The target was the chaperone protein Skp from Wohlfahrtiimonas, possibly a single domain of it.

Target sequence: MLKAILLISCNLAFNAATAQSLKVGVVDMPRLVEEYSQIKGVQKSLQDEFAQKDEMLRNLSLEMKNSQDSIVTSALDDSERKENERSLLNLEREYARLASEFRQDYNLRRNEELYKMHKEITDTILEYAEDNQYDLIMESGMIFSADRLQVTDSILNKLREKLEK

The starting design was a 71-residue minibinder: MSAFAASAPVPSPNGDLPLWLAAYNAAMDLEEDPDSEEVKEKARKAIEKLRKTGNPDDVEYGDQLEEFLNS

This is the structural model for those sequences.
Amino acid sequence: MLKAILLISCNLAFNAATAQSLKVGVVDMPRLVEEYSQIKGVQKSLQDEFAQKDEMLRNLSLEMKNSQDSIVTSALDDSERKENERSLLNLEREYARLASEFRQDYNLRRNEELYKMHKEITDTILEYAEDNQYDLIMESGMIFSADRLQVTDSILNKLREKLEK
Amino acid sequence: MSAFAASAPVPSPNGDLPLWLAAYNAAMDLEEDPDSEEVKEKARKAIEKLRKTGNPDDVEYGDQLEEFLNS
Repeated sequence: MLKAILLISCNLAFNAATAQSLKVGVVDMPRLVEEYSQIKGVQKSLQDEFAQKDEMLRNLSLEMKNSQDSIVTSALDDSERKENERSLLNLEREYARLASEFRQDYNLRRNEELYKMHKEITDTILEYAEDNQYDLIMESGMIFSADRLQVTDSILNKLREKLEK
Repeated sequence: MSAFAASAPVPSPNGDLPLWLAAYNAAMDLEEDPDSEEVKEKARKAIEKLRKTGNPDDVEYGDQLEEFLNS
């Protein structure tokens, strides 16, 4: 009787030990992208990259304002006024073109930086999963996850460490 | 890219260009992460600054961004 109870208990423990449990993690990808972007200073970096185009727009805007003020305040004859008005129209067209190019180029560069950050985050998640023997890390598709599954802060800390090197 | 940021007005020559850029960045961040309170607060600050200029183009962009924030 005692040997049979021990054998049953051992089989139950052995079966529980062979019942594979999954190590699952959950990440908040939107939060990772936002916070990693802030740490990298992506907005500041893009603003610096576009500083020359920004200066061109500001200088052109100033030139347009000065031209407009000259038309309004000067004692110009009709020929001088029409010439200045034509010049102002050309400045307005140039500004509109450059402002549209600025917006378009900024969008393209921001999207490129987002794709690069997403890859860096994904690679870091894969490293973290390998190092900590995770079977699955999910970013979406759950109605509920227990807080102990959340590894977002761990991933963010690993990303910070990579930037400090 | 979502429709809001892609269809936002270009920087106005009469407007405040640094404030326009900050608002544009906030709009793009809001499109990518609309439920983040940090991103929403960034947008609210950008809207407030645009409206304080009193410039019609800046105020209009601030109003458009607020409509998007509350959508």

The site lay on the target's helices and mixed aromatic residues (Y95, F102, Y106) with polar and charged ones (D54, S61, R103, N107, R110). The binder met it with a proline-rich loop and its second helix. All structures and binding effects here were computed, and none were measured. Mutations always refer to the binder, and each design was compared with the working design, the best up to that point.

The first design combined P13E and E67K. Loop residue P13 had packed against target S61, M64 and Y95, while E67 in helix 4 had no steady contact. The variant was dropped, with far worse predicted binding. It had no reliable pose, possibly because a flexible, charged glutamate suited the M64/Y95 surface less than proline's nonpolar ring.

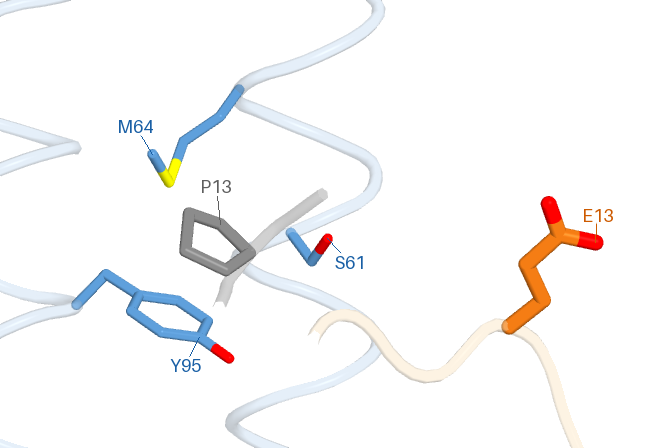
P13E beside target S61, M64 and Y95, with the old side chain gray, the new one orange and target residues blue. Throughout, dashed lines are the polar contacts of just the one model drawn; a bond that most other predictions lack is treated as absent in the text.

Next came A8Q and N25Y. The loop backbone at A8 had hydrogen-bonded to target R103, and N25 in helix 2 had both bonded to and packed against target Y106. With these mutations, binding was predicted to be far poorer. The complex could not be modelled with confidence. Tyrosine may have been too bulky for asparagine's polar role, though A8Q could also have contributed.

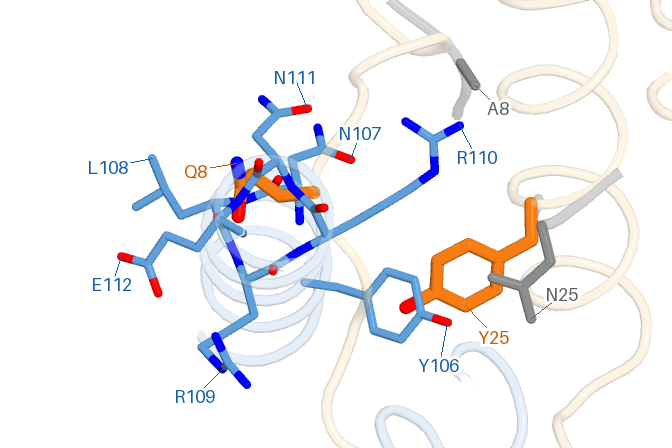
N25Y and A8Q, with target Y106, N107 and R110.

E38S and Y61L changed helices 3 and 4, where neither old residue had steadily touched the target. The binder ended up with better predicted binding, and this became the working design. S38 grazed target P30 and R31, L61 stayed off the interface, and binder L17 gained packing on target F102. Removing a negative charge near target D28 may have helped, but the mutations were not tested separately.

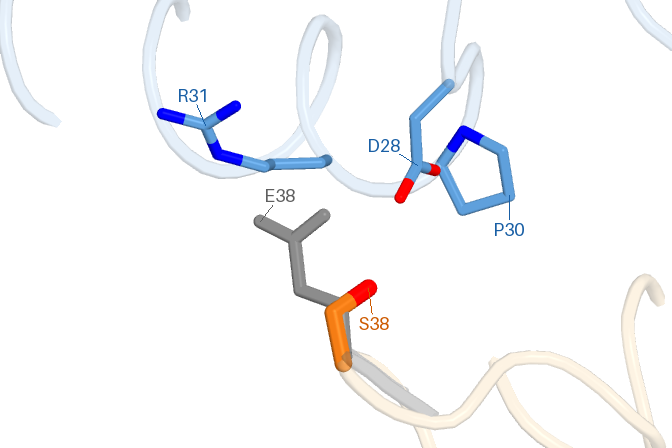
E38S with target D28, P30 and R31.

S7E was paired with D29R. S7 in helix 1 had brushed target R103, and D29 in helix 2 had formed a salt bridge with target R110 while lying near the like-charged E34. The variant was expected to bind far more weakly than the working design. No dependable pose emerged. Repulsion between the new arginine and R110 plausibly outweighed any attraction to E34.

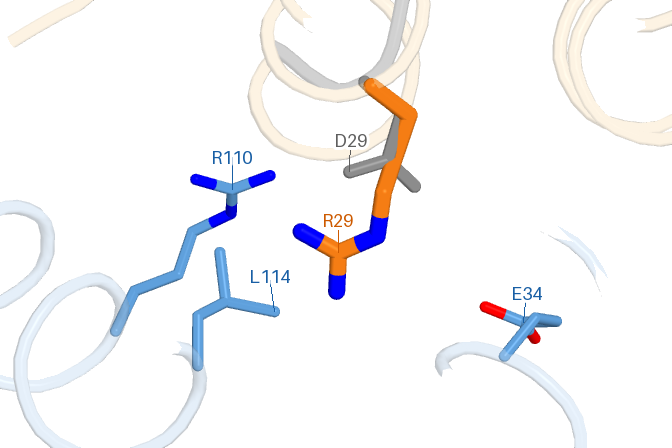
D29R with target E34, R110 and L114.

A6L altered a helix 1 residue with no steady target contact. It was dropped, since predicted binding was worse. L6 only grazed target R103. Binder P18 gained a backbone hydrogen bond to target Q43, and binder V39 reached target P30. However, binder V10 left target S100, and the P11 and S12 backbones lost their bonds to target Y95, so a loosened loop may explain the decline.

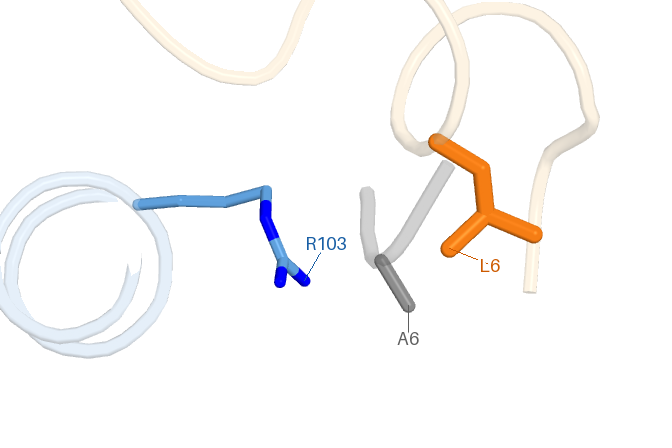
A6L with target R103.

P13E was then combined with N25Q. P13 had packed on target S61, M64 and Y95, with a backbone bond to S61, and N25 had hydrogen-bonded to target Y106 and R110. When both were replaced, modelled binding was far poorer, with no credible pose. Glutamine kept the amide but lengthened its reach, which could have disturbed those bonds, although P13E may have been enough alone.

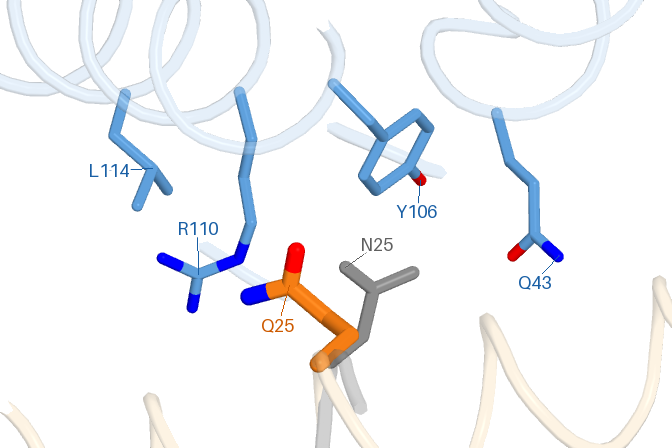
N25Q with target Q43, Y106 and R110.

P9D and P11Y replaced two loop prolines. P9 had skimmed target R103, while P11 had packed on target F102 and bonded through its backbone to Y95. The binder ended up far worse in predicted binding and had no settled placement. Proline restricts the backbone, so losing both may have let the loop slip from its binding shape.

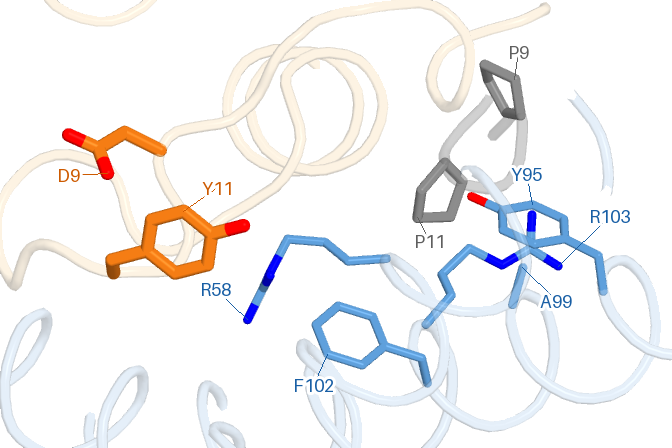
P11Y and P9D, with target Y95, A99, F102 and R103.

Another design joined A5R to P11L. A5 in helix 1 had no steady contact, whereas P11 had engaged target Y95 and F102. Binding was expected to be far weaker than the working design's. The pose was unreliable, perhaps because leucine preserved proline's hydrophobicity without its rigidity, or because position 5 did not tolerate a charge.

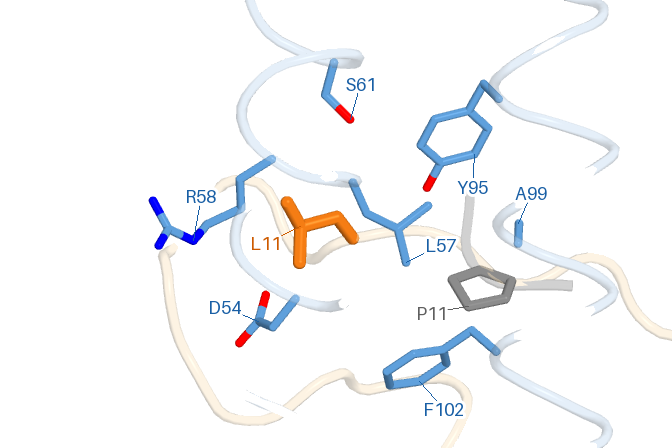
P11L with target Y95, A99 and F102.

V10F and S12Y put aromatic rings into the loop. V10 had rested on target A99 and S100, and the S12 backbone had bonded to target Y95. The variant was dropped for far worse predicted binding. No convincing complex formed, which suggested that a loop lying so close to the target helix had little room for large rings.

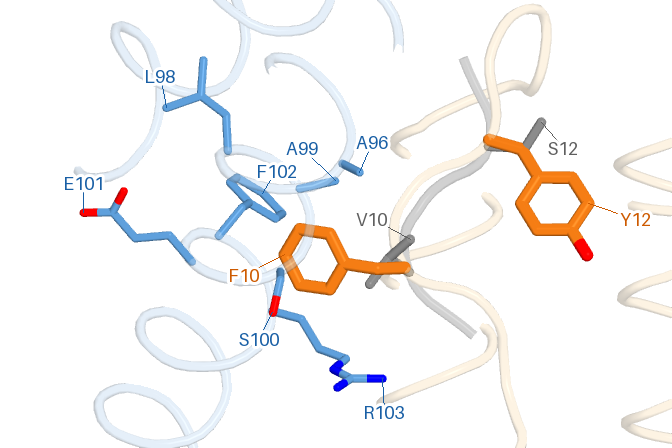
V10F and S12Y, with target A99, S100, F102 and R103.

P13L came with L17Y. P13 had sat against target S61, M64 and Y95, and L17 in helix 2 against target D54 and F102. With both changed, computed binding was far poorer, and the binder could not be placed reliably. Either larger side chain might have crowded a snug fit.

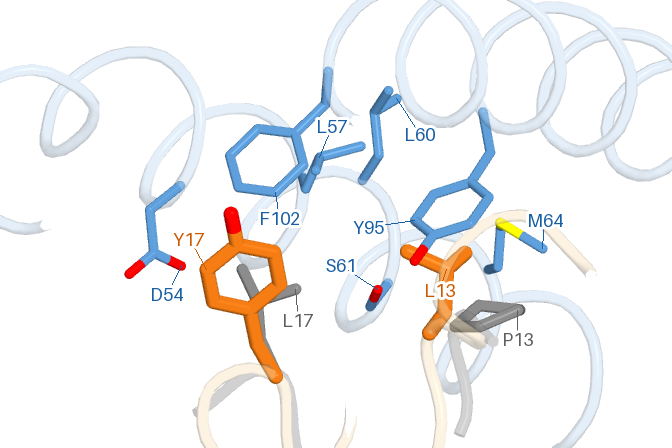
P13L and L17Y, with target D54, S61, M64, Y95 and F102.

A5D added a negative charge to helix 1, where the alanine had no steady contact. The binder ended up with far worse predicted binding and no trustworthy pose. The contacts did not explain this. An effect on helix 1 itself was possible, and would also fit the A5R design.

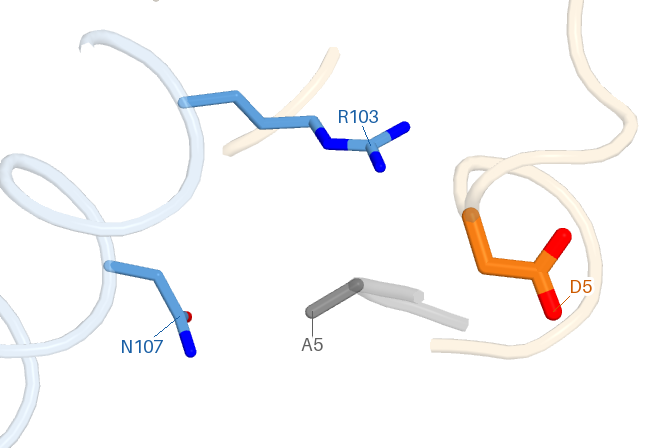
A5D with target R103 and N107.

P13G removed the ring that had packed on target S61, M64 and Y95. The variant was expected to bind more weakly than the working design. G13 made a backbone bond to target R58, but the packing was gone. Binder V10, S12 and Y24 also lost contacts with target S100, Y95 and R103, respectively. This lone mutation suggested that proline both filled its patch and positioned its neighbours, consistent with the glutamate and leucine designs.

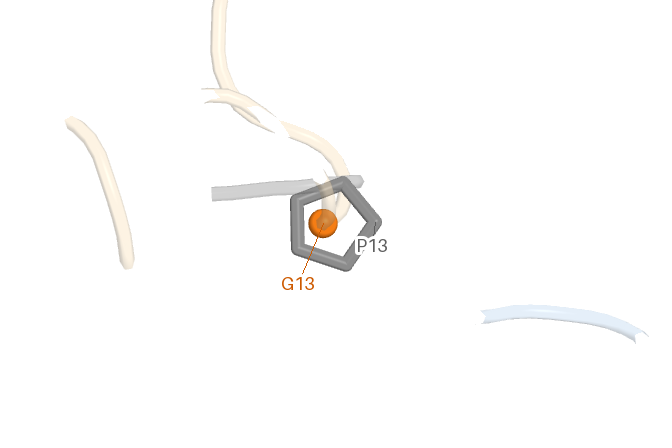
The P13G position in the binder.

L19A shortened a helix 2 residue that had no steady target contact. It was kept as the working design, with better predicted binding. A19 also stayed off the target, while binder S38 now packed on target R31. Alanine favours helices and may have helped the binder settle, but the contacts gave no direct explanation.

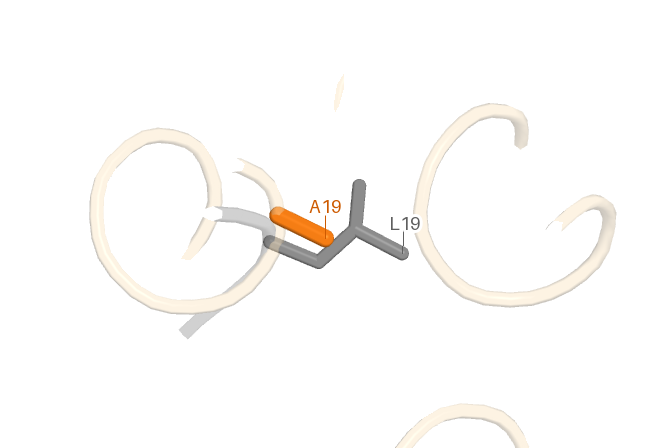
The L19A position in the binder.

A6L was next combined with N14G. A6 had been lightly touching target R103, and loop residue N14 had no steady contact. With this pair, binding was predicted to be better, and both were carried forward. L6 made no steady contact, while G14 took over the backbone bond to target S61 from P13. Glycine's conformational freedom may have eased the turn. A6L alone had scored worse, which pointed toward N14G, but that test had preceded L19A, so the credit remained uncertain.

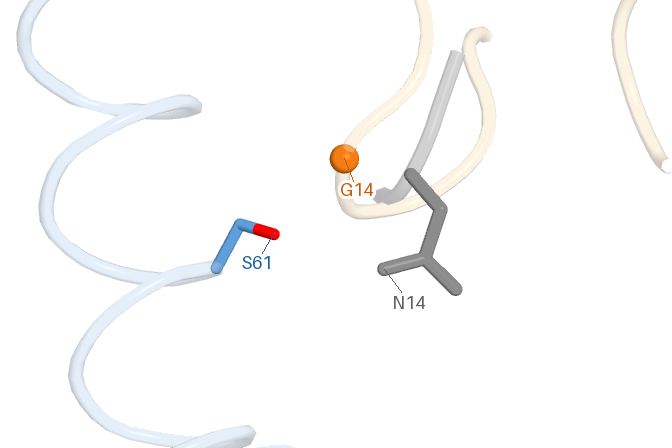
N14G with target S61.

A8G and P11L both changed the loop. The A8 backbone had bonded to target R103, and P11 had bonded to target Y95 and packed on A99 and F102. The binder ended up with far worse modelled binding and no well-defined pose. Both mutations added flexibility, which probably made the bound shape harder to hold.

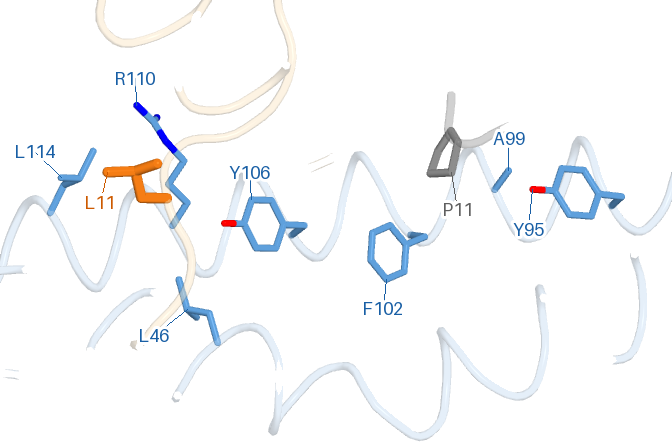
P11L with target Y95, A99, F102 and Y106.

L21M and A22I altered neighbours in helix 2. L21 had packed among target Q47, F102 and Y106, and A22 had just reached target Q43. The variant was expected to bind far more weakly than the working design. Its placement was uncertain. Methionine may have filled the aromatic patch less well, or the branched isoleucine may have crowded Q43.

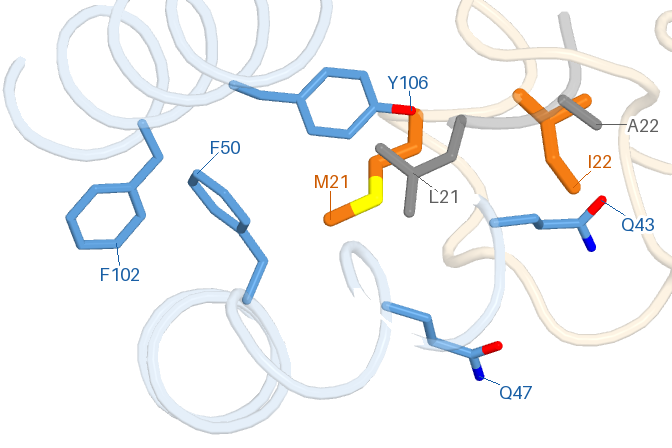
L21M and A22I, with target Q43, Q47, F102 and Y106.

P13E was also tried with W20D. P13 had packed on target M64 and Y95, and W20 in helix 2 on target F102 and R103. The variant was dropped, its predicted binding far worse. No reliable pose remained, plausibly because two nonpolar contact surfaces had been exchanged for charges that are costly to bury.

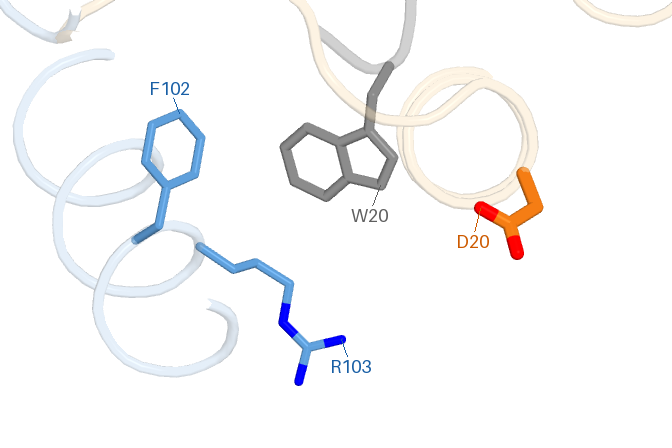
W20D with target F102 and R103.

The best design overall carried A6L, N14G, L19A, E38S and Y61L. Its interface was modelled with confidence, and its predicted binding was far better than the starting design's.

Final sequence: MSAFALSAPVPSPGGDLPAWLAAYNAAMDLEEDPDSESVKEKARKAIEKLRKTGNPDDVELGDQLEEFLNS

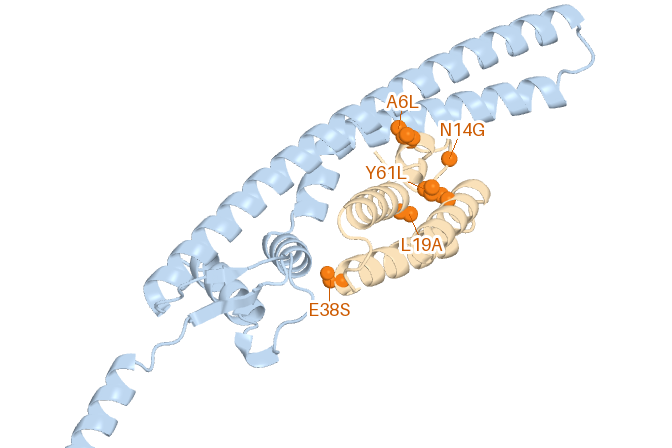
The final complex, with the target pale blue, the binder pale orange and side chains that differ from the start as orange spheres.

The predictions favoured a binder that laid a compact, well-shaped loop along the target. V10 and P11 covered target A99, P13 packed on target M64 and Y95, and the backbone at positions 8, 11, 12 and 14 bonded to target R103, Y95 and S61. Proline was preferred at 13 and apparently at 11, with glycine accepted at 14.

In helix 2, the favoured arrangement was hydrophobic L17, W20, L21 and Y24 around target F102, R103 and Y106. It also had a short amide at 25 for target Q43, Y106 and R110, and an acid at 29 for R110. At the edge, small S38 met target R31, and binder K42 paired with target E34.

The predictions argued against bulky or charged loop substitutions, charges at 5 or 20, and a positive residue facing target R110, although most of that evidence came from paired mutations. The predicted gains all came from positions with little or no previous contact, leaving the central packing residues unchanged.